# Antibody Fv variants against transmembrane protein 256 homolog

The target is transmembrane protein 256 homolog: MDPSMWHRIAAVSGVAALGLGTYGAHVFKPENPTYKEVWQTASLYHLTHTAALLAAPITKHPNIFGGLLTTGILAFSGTCYTVALLEDRKYSTLAPFGGFAFIGAWASLLF

The starting Fv, numbered sequentially along each chain: VH: QVQLVQSGAEVKKPGSSVKVSCKASGGSFDFSFTHWVRQAPGQGLEWIGRILPLLGAANYNQKFKGRATITADKSTSTAYMELSSLRSEDTAVYYCARLWVTVEEARLYWGQGTLVTVSS VL: QIQLTQSPSSLSASVGDRVTITCSASSSITVLYWYQQKPGKAPKAWIYYQTNLLSGVPSRFSGSGSGTDYTLTISSLQPEDFATYYCQQSDDLPLTFGGGTKVEIK

Predicted starting complex, target first:
């Protein structure tokens, strides 16, 4: 796999994470304030795992690590952003699967 | 100044449909939920559902699933609630309401109400 | 679905009385609103996030509670306070209201 693919994915994700983080900090004002915390969690996991994605090319299994991180960002952070924006916890069903993808990504570094 | 103006009272026959409009002015329509709540004569408040106009995403009370449809037109800042298969127990005042949040405060605005009477 | 039980359903009180209205939830909640409604009029938001008075609400009103038990208190009832009061939870869909508490003049 081209090493620059993971860097390009991280670049797109990183710009998105900063935009969504800025929106969450300054514009997002939910009716139920507990959803601001959900947005903050989404933003934290989005940005931290985007940074981790930069390291995918130097790992033993770049496509497993990068693939699982990307899956986790979409399923966990994407779900949490959606739950917060729509203020509807019914949309949270994919978040645990995203969390497991993140766990799998980190665990893959052991092998 | 945020204001919500609803369409006028309606008299309907059982089995028909009604569509109530709610025009918002003086605030951001797209980024806040518009809620629909009804109140039967002498009764309490009952939540029908809501819509976020930005995404067109709607939620419904299960009691009205299949009968209620909530929509929004962002270009006119107008929300709509349509209730089908009307029954006499649907006779009520129908309200729209919006929680409008600024940096300094949260304010809930209610429309004036629309009486819908279902009778043969 | 979270059910809210208001108590009492109605009460009669005199001007100057201290009035307490309760709202009990079927499960623990964190966001509760109070509304005031006078006959023939739309409800008005009164208290948001269990304790915060909306602009223009007199300081004789207060809200308290957490978990499943919430209260609205009027420290010294005034003639303009005769109305029906509703609680509403915002934790879970569908949003639900209490059955209302009608405060009447004795």
């Amino acid at each position: 796999m081209d090493p620059s693919m993971w860097h390009r994915i991280a670049a797109v994700s990183g710009v998105a994470a900063l935009g969504l983080g800025t929106y969450g900090a300054h514009v997002f004002k939910p009716e139920n304030p507990t959803y601001k915390e959900v947005w903050q969690t989404a933003s934290l996991y989005h940005l931290t795992h985007t940074a981790a994605l930069l390291a995918a090319p130097i790992t033993k299994h770049p496509n497993i690590f990068g693939g699982l991180l990307t899956t986790g960002i979409l399923a966990f952070s994407g779900t949490c952003y959606t739950v917060a924006l729509l203020e509807d916890r019914k949309y949270s069903t994919l978040a645990p699967f995203g969390g497991f993808a993140f766990i799998g990504a980190w665990a893959s570094l052991l092998f | 100044q945020v204001q919500l103006v609803q369409s006028g009272a309606e008299v309907k026959k059982p089995g028909s449909s009604v569509k109530v409009s709610c025009k918002a002015s003086g605030g951001s329509f797209d980024f806040s939920f518009t809620h629909w709540v009804r109140q039967a004569p002498g009764q309490g408040l009952e939540w029908i559902g809501r819509i976020l106009p930005l995404l067109g995403a709607a939620n419904y009370n299960q009691k009205f699933k299949g009968r209620a449809t909530i929509t929004a037109d962002k270009s006119t800042s107008t929300a709509y609630m349509e209730l089908s298969s009307l029954r006499s127990e649907d006779t009520a005042v129908y309200y729209c309401a919006r929680l409008w949040v600024t940096v300094e405060e949260a304010r809930l605005y209610w429309g004036q109400g629309t009486l819908v009477t279902v009778s043969s | 679905q979270i059910q809210l039980t208001q108590s009492p359903s109605s009460l009669s009180a005199s001007v100057g009385d201290r009035v307490t209205i309760t709202c009990s939830a079927s499960s623990s909640i964190t966001v509760l609103y109070w509304y005031q409604q006078k006959p023939g009029k739309a409800p008005k938001a009164w208290i948001y996030y269990q304790t915060n008075l909306l602009s223009g609400v007199p300081s004789r009103f207060s809200g308290s509670g957490s978990g499943t038990d919430y209260t609205l208190t009027i420290s010294s009832l005034q003639p303009e306070d005769f109305a029906t009061y509703y609680c509403q939870q915002s934790d879970d869909l569908p949003l639900t209201f209490g059955g209302g508490t009608k405060v009447e003049i004795k």

All structures and binding outcomes here are computed predictions, not measurements.

## Heavy-chain F33→Q + light-chain D91→E + light-chain L93→R

Heavy-chain F33 lies against target E31, L86 and E87. Light-chain D91 grazes target N32 and Y35, and light-chain L93 rests on target D88. In silico, this variant's affinity falls far below that of the starting design, which remains the baseline. No reliable pose emerges. Losing a ring that spans two target segments is a plausible cause, but the mutations cannot be separated.

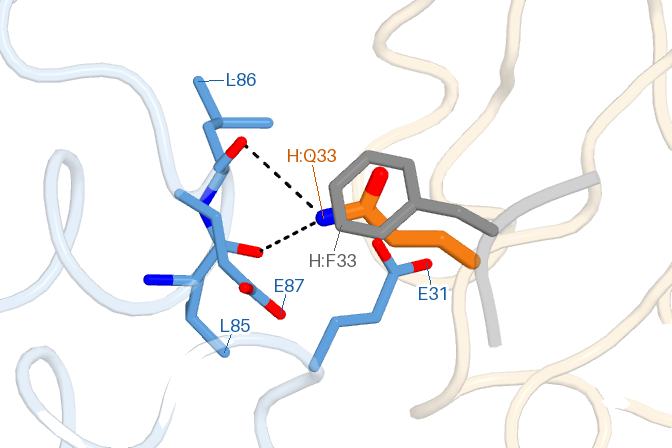
Heavy-chain F33→Q beside target E31, L85, L86 and E87, with the old side chain gray, the new one orange and the target's residues blue. These views use one predicted model apiece and draw its polar contacts as dashes; the text goes by what most predictions agree on, which may be fewer bonds.

## Light-chain Y49→L + L93→W

Light-chain Y49 sits against target P33, and light-chain L93 against target D88. Once both are mutated, the binder is expected to grip more loosely than the baseline does. The leucine still meets P33, while the tryptophan only brushes target E87 and D88. The bulky indole may fit this acidic loop poorly, though either mutation could be responsible.

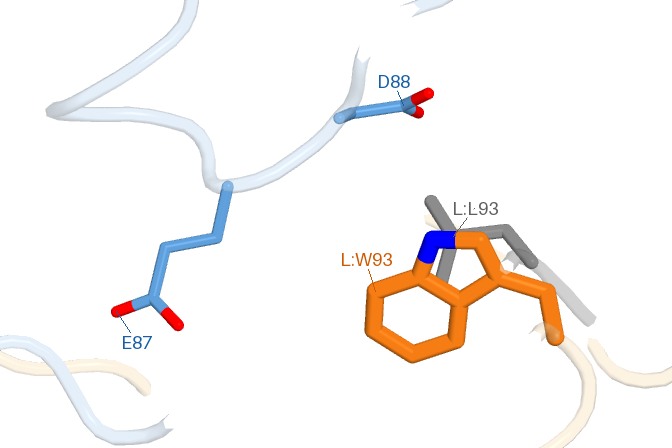
Light-chain L93→W beside target E87 and D88.

## Heavy-chain L52→F

Heavy-chain L52 only just reaches target L85 and L86. With phenylalanine here, the modelled binder holds the target more firmly, and this variant becomes the baseline. The ring settles against both helical leucines, probably burying hydrophobic surface that the smaller side chain leaves exposed.

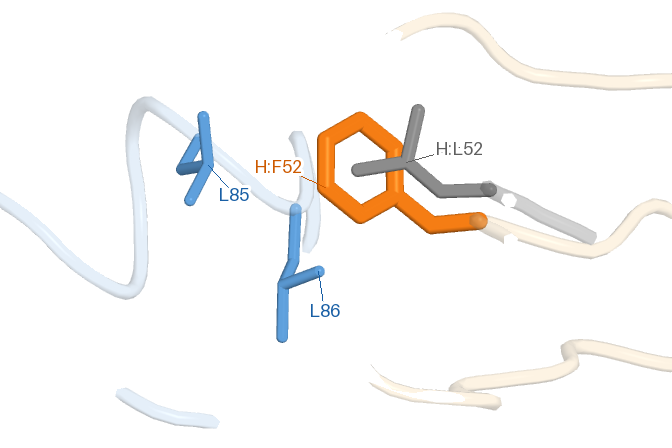
Heavy-chain L52→F beside target L85 and L86.

## Heavy-chain F52→W + light-chain Y49→F + light-chain S90→L

Heavy-chain F52 covers target L85 and L86, light-chain Y49 meets target P33, and the light-chain S90 backbone hydrogen-bonds to target N32. As a result of these mutations, much predicted affinity is lost. The complex cannot be modelled with confidence. Crowding by the larger tryptophan or leucine is conceivable, but neither is tested alone.

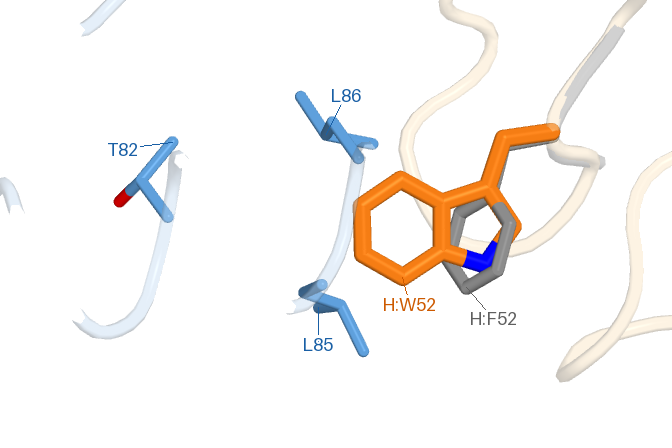
Heavy-chain F52→W, overlaid on the baseline pose, with target T82, L85 and L86.

## Heavy-chain A57→W + light-chain V31→W

Heavy-chain A57 touches target L86, and light-chain V31 touches target N32 and P33. Consider tryptophan at both sites, which is predicted to worsen binding greatly. Those contacts persist, and light-chain W31 even adds hydrogen bonds to target N32 and T34. The contacts therefore do not explain the drop, though accommodating two large rings may carry a cost.

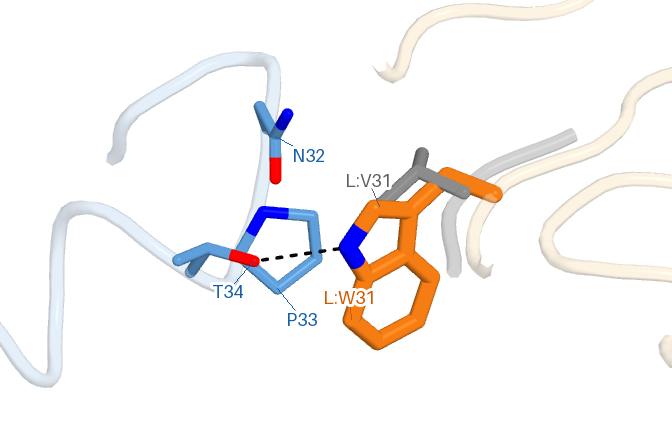
Light-chain V31→W beside target N32, P33 and T34.

## Light-chain Y49→R

Light-chain Y49 leans on target P33. In silico, the arginine variant's affinity is on par with the baseline, so the tyrosine stays. Arginine lies against the same proline, presumably through its aliphatic stem, suggesting that this contact does not require an aromatic ring.

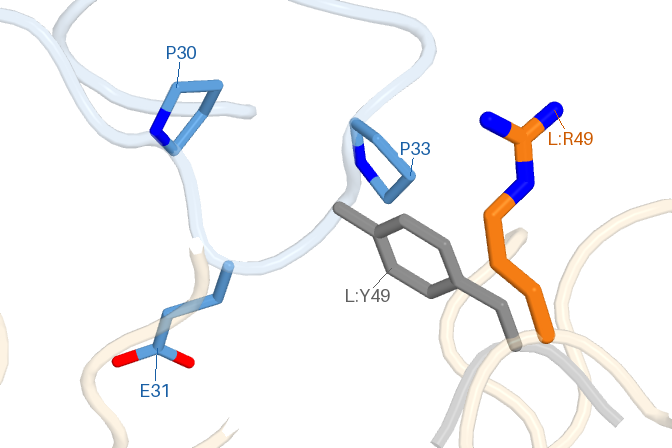
Light-chain Y49→R beside target P30, E31 and P33.

## Light-chain Y33→D

Light-chain Y33 hydrogen-bonds to the backbone of target E31. Once it becomes aspartate, the binder is expected to grip about as tightly as the baseline, which is retained. The short side chain makes no lasting target contact, so the tyrosine's bond seems to contribute little.

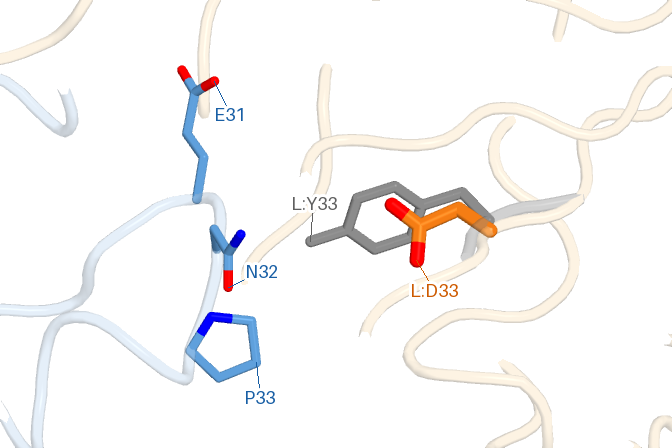
Light-chain Y33→D beside target E31, N32 and P33.

## Heavy-chain W100→V + light-chain D91→A

Heavy-chain W100, in CDR-H3, has no persistent contact with the target, and light-chain D91 skims target N32. With both mutations, the modelled binder holds the target more firmly, and the pair is carried forward. The valine likewise makes no stable contact and the alanine still skims N32, so the contacts offer no explanation. An indirect effect on loop conformation is possible.

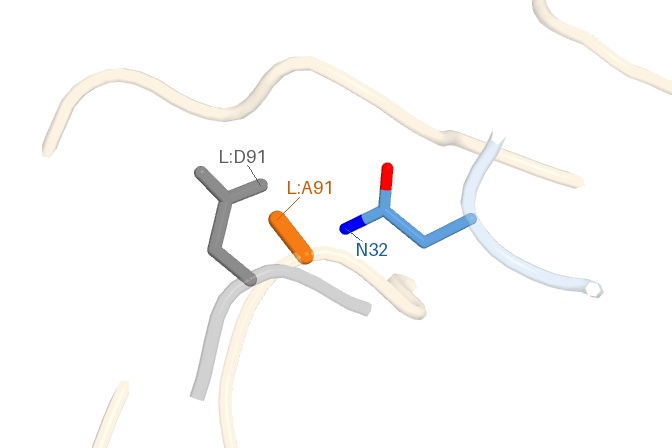
Light-chain D91→A beside target N32.

## Light-chain L93→T

Light-chain L93 rests on target D88. As a result of the change to threonine, predicted affinity is neither gained nor lost, and the baseline stands. The D88 contact disappears, as does the hydrogen bond from the light-chain S90 backbone to target N32. Both of these CDR-L3 interactions look dispensable.

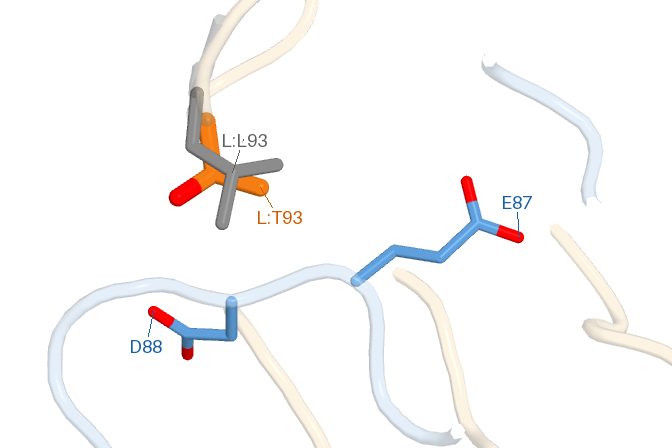
Light-chain L93→T beside target E87 and D88.

## Heavy-chain F52→S

Heavy-chain F52 lies across target L85 and L86. Consider serine here, which is predicted to worsen binding. It keeps only a glancing contact with L86. Together with the earlier gain from leucine to phenylalanine, this suggests that the patch rewards a nonpolar side chain big enough to cover it.

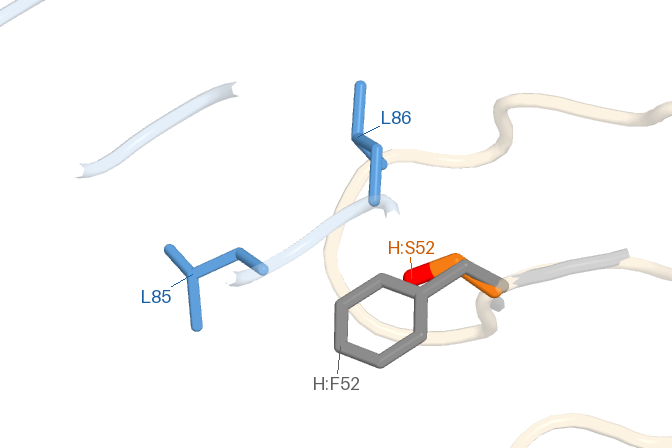
Heavy-chain F52→S beside target L85 and L86.

## Heavy-chain H35→E + light-chain Y49→I

Heavy-chain H35 both touches and hydrogen-bonds to target E31, while light-chain Y49 meets target P33. In silico, this variant's affinity declines steeply relative to the baseline. There is no trustworthy pose to inspect. Placing a carboxylate next to E31 would probably swap a hydrogen bond for repulsion, although the isoleucine may also contribute.

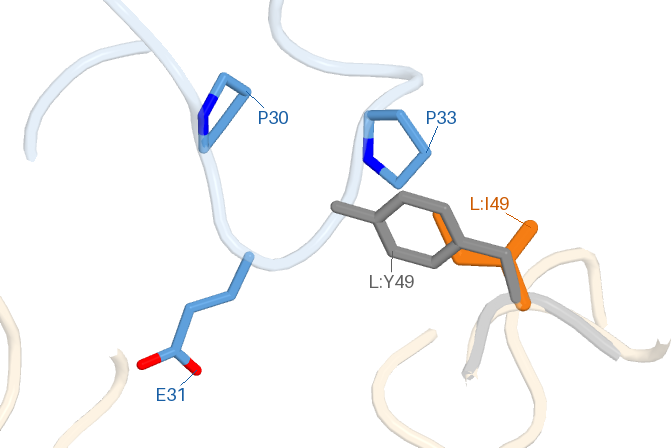
Light-chain Y49→I, overlaid on the baseline pose, with target P30, E31 and P33.

## Heavy-chain F33→L

Heavy-chain F33 spans target E31, L86 and E87. Once it becomes leucine, the binder is expected to grip more loosely than the baseline does. Leucine reaches only E87, and a new contact between light-chain Y33 and target E31 apparently fails to compensate. The broad ring seems better able to engage both target segments at once.

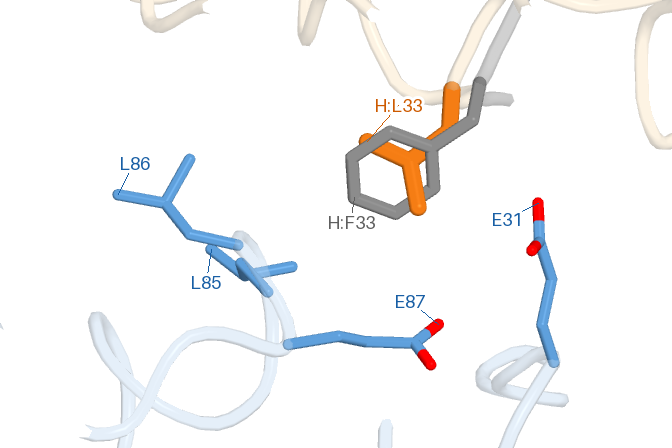
Heavy-chain F33→L beside target E31, L85, L86 and E87.

## Heavy-chain V103→D + light-chain V31→L + light-chain A91→D

Heavy-chain V103 brushes target K29, light-chain V31 contacts target N32 and P33, and light-chain A91, here reverting to aspartate, grazes N32. With these mutations, the modelled binder holds the target more firmly, giving a new baseline.

Heavy-chain D103 forms a salt bridge with K29, while the new light-chain residues keep their predecessors' contacts. The light-chain Y33 and S90 hydrogen bonds are lost, along with the contact between light-chain L93 and target D88. The charge pair is the likeliest source of the gain, but no variant isolates it.

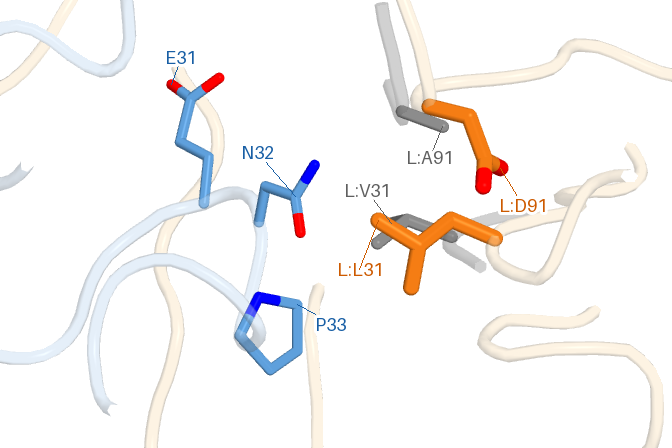
Light-chain V31→L + A91→D beside target E31, N32 and P33.

## Heavy-chain F33→I + R50→H + L99→K

Heavy-chain F33 contacts target E31, L86 and E87, heavy-chain R50 hydrogen-bonds to the backbone of target L86 and E87, and heavy-chain L99 flanks E31. As a result of replacing all three, a large amount of predicted affinity is lost. No convincing pose is found. Disturbing the hold on both target segments together may be too much, even with a lysine that could in principle pair with E31.

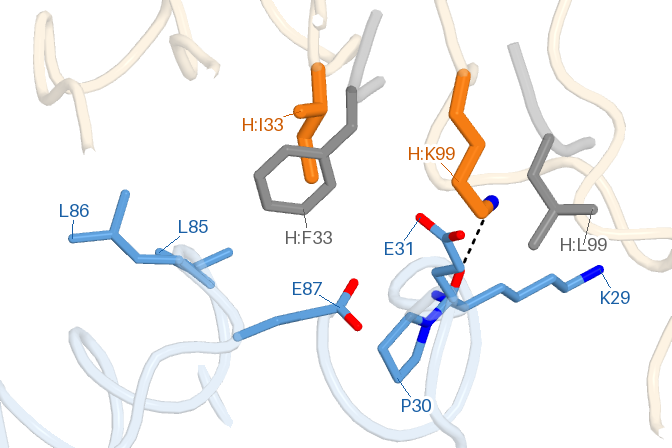
Heavy-chain F33→I + L99→K beside target K29, P30, E31, L85, L86 and E87.

## Heavy-chain F31→W

Heavy-chain F31 makes only slight contact with target Y23. Consider tryptophan here, which is predicted to leave binding much as it is and is not kept. The indole lies against target Y23 and L85, but the extra contact, perhaps too exposed to matter, brings no clear benefit.

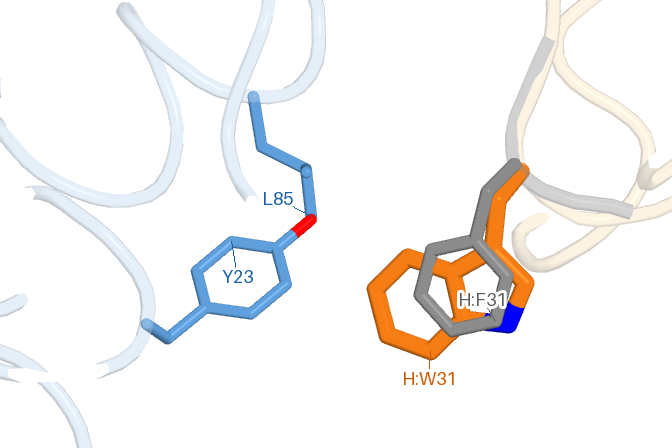
Heavy-chain F31→W beside target Y23 and L85.

## Heavy-chain N59→L

Heavy-chain N59 hydrogen-bonds to target D88. In silico, the leucine variant's affinity roughly matches the baseline, and the asparagine stays. Leucine rests against D88 without the bond, which may be worth little where water competes for the carboxylate.

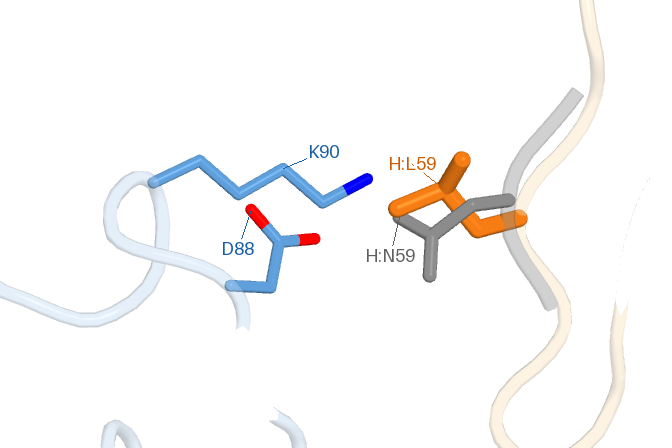
Heavy-chain N59→L beside target D88 and K90.

## Heavy-chain D30→L + L54→F

Neither heavy-chain D30 nor L54 touches the target consistently. Once both are mutated, the binder is expected to grip about as tightly as before, leaving the baseline unchanged. The replacements do not engage the target either, so their hydrophobic surface probably goes unused.

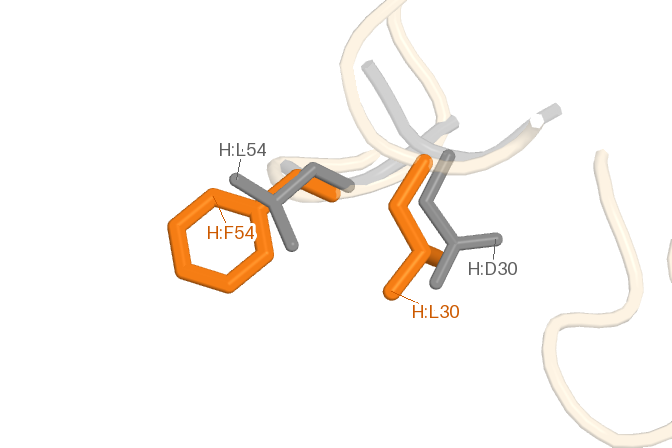
Heavy-chain D30→L + L54→F, with no target residue near enough to be drawn.

## Heavy-chain R50→Y

Heavy-chain R50 hydrogen-bonds to the backbone of target L86 and E87. With tyrosine here, the modelled binder holds the target less firmly. The ring merely grazes target L86 and D88. Heavy-chain F33 also loses contact with target E31 and E87, and heavy-chain H35 loses its bond to E31.

Heavy-chain V101 picks up target P30 and E31, and light-chain L31 reaches E31, apparently without making up the difference. The arginine probably helps position the target for the neighboring side chains.

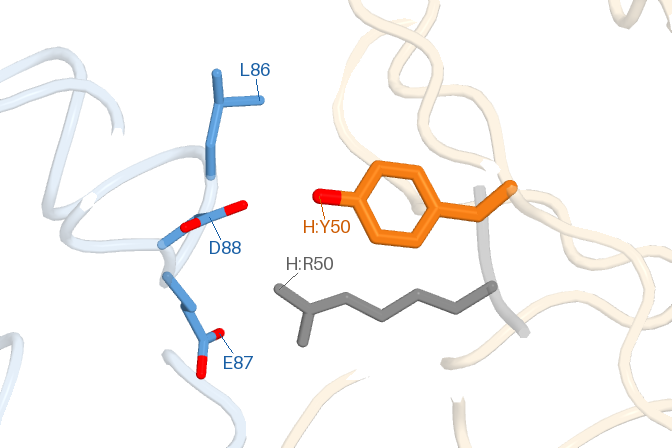
Heavy-chain R50→Y beside target L86, E87 and D88.

## The resulting design and what the target wants

The best design carries heavy-chain L52→F + W100→V + V103→D and light-chain V31→L, with light-chain D91 back as it began. It is predicted to bind far better than the start, and its interface is modelled with confidence.

Its sequence is: VH: QVQLVQSGAEVKKPGSSVKVSCKASGGSFDFSFTHWVRQAPGQGLEWIGRIFPLLGAANYNQKFKGRATITADKSTSTAYMELSSLRSEDTAVYYCARLVVTDEEARLYWGQGTLVTVSS VL: QIQLTQSPSSLSASVGDRVTITCSASSSITLLYWYQQKPGKAPKAWIYYQTNLLSGVPSRFSGSGSGTDYTLTISSLQPEDFATYYCQQSDDLPLTFGGGTKVEIK

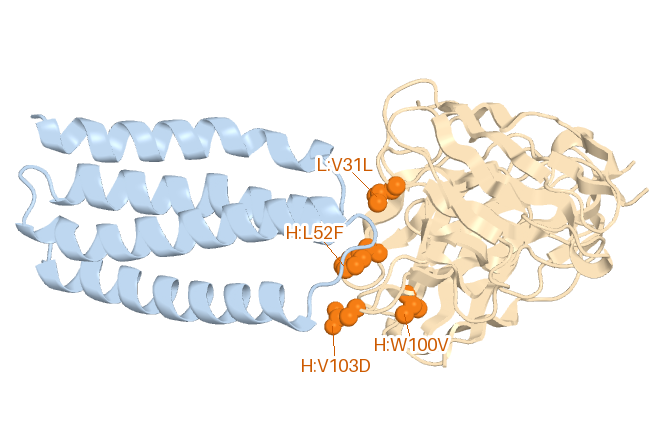
The whole final complex, with the target pale blue, the binder pale orange and side chains that differ from the start as orange spheres.

The predictions favor an interface carried mainly by the heavy chain, holding two target segments together. At target L85 to D88, they favor phenylalanine at heavy-chain 52 over the helical leucines and arginine at heavy-chain 50 for the backbone hydrogen bonds, with heavy-chain L55 and A57 beside target L86. Phenylalanine at heavy-chain 33 links this segment to target E31.

At target K29 to P33, the favored design surrounds E31 with a hydrogen-bonding heavy-chain H35 and a nonpolar heavy-chain L99. It meets K29 with heavy-chain V101 and an acidic heavy-chain D103, and lays an aliphatic light-chain L31 against target N32 and P33. These preferences are less certain, since none is tested alone.

The predictions argue against shrinking heavy-chain 33 or 52 and against giving up heavy-chain R50. More tentatively, they disfavor an acid beside target E31 and tryptophan at positions already in close contact. Light-chain 33, 49 and 93 and heavy-chain 31 and 59 each tolerate a substitution without predicted benefit, so a contact gained or lost there is a poor guide to the outcome.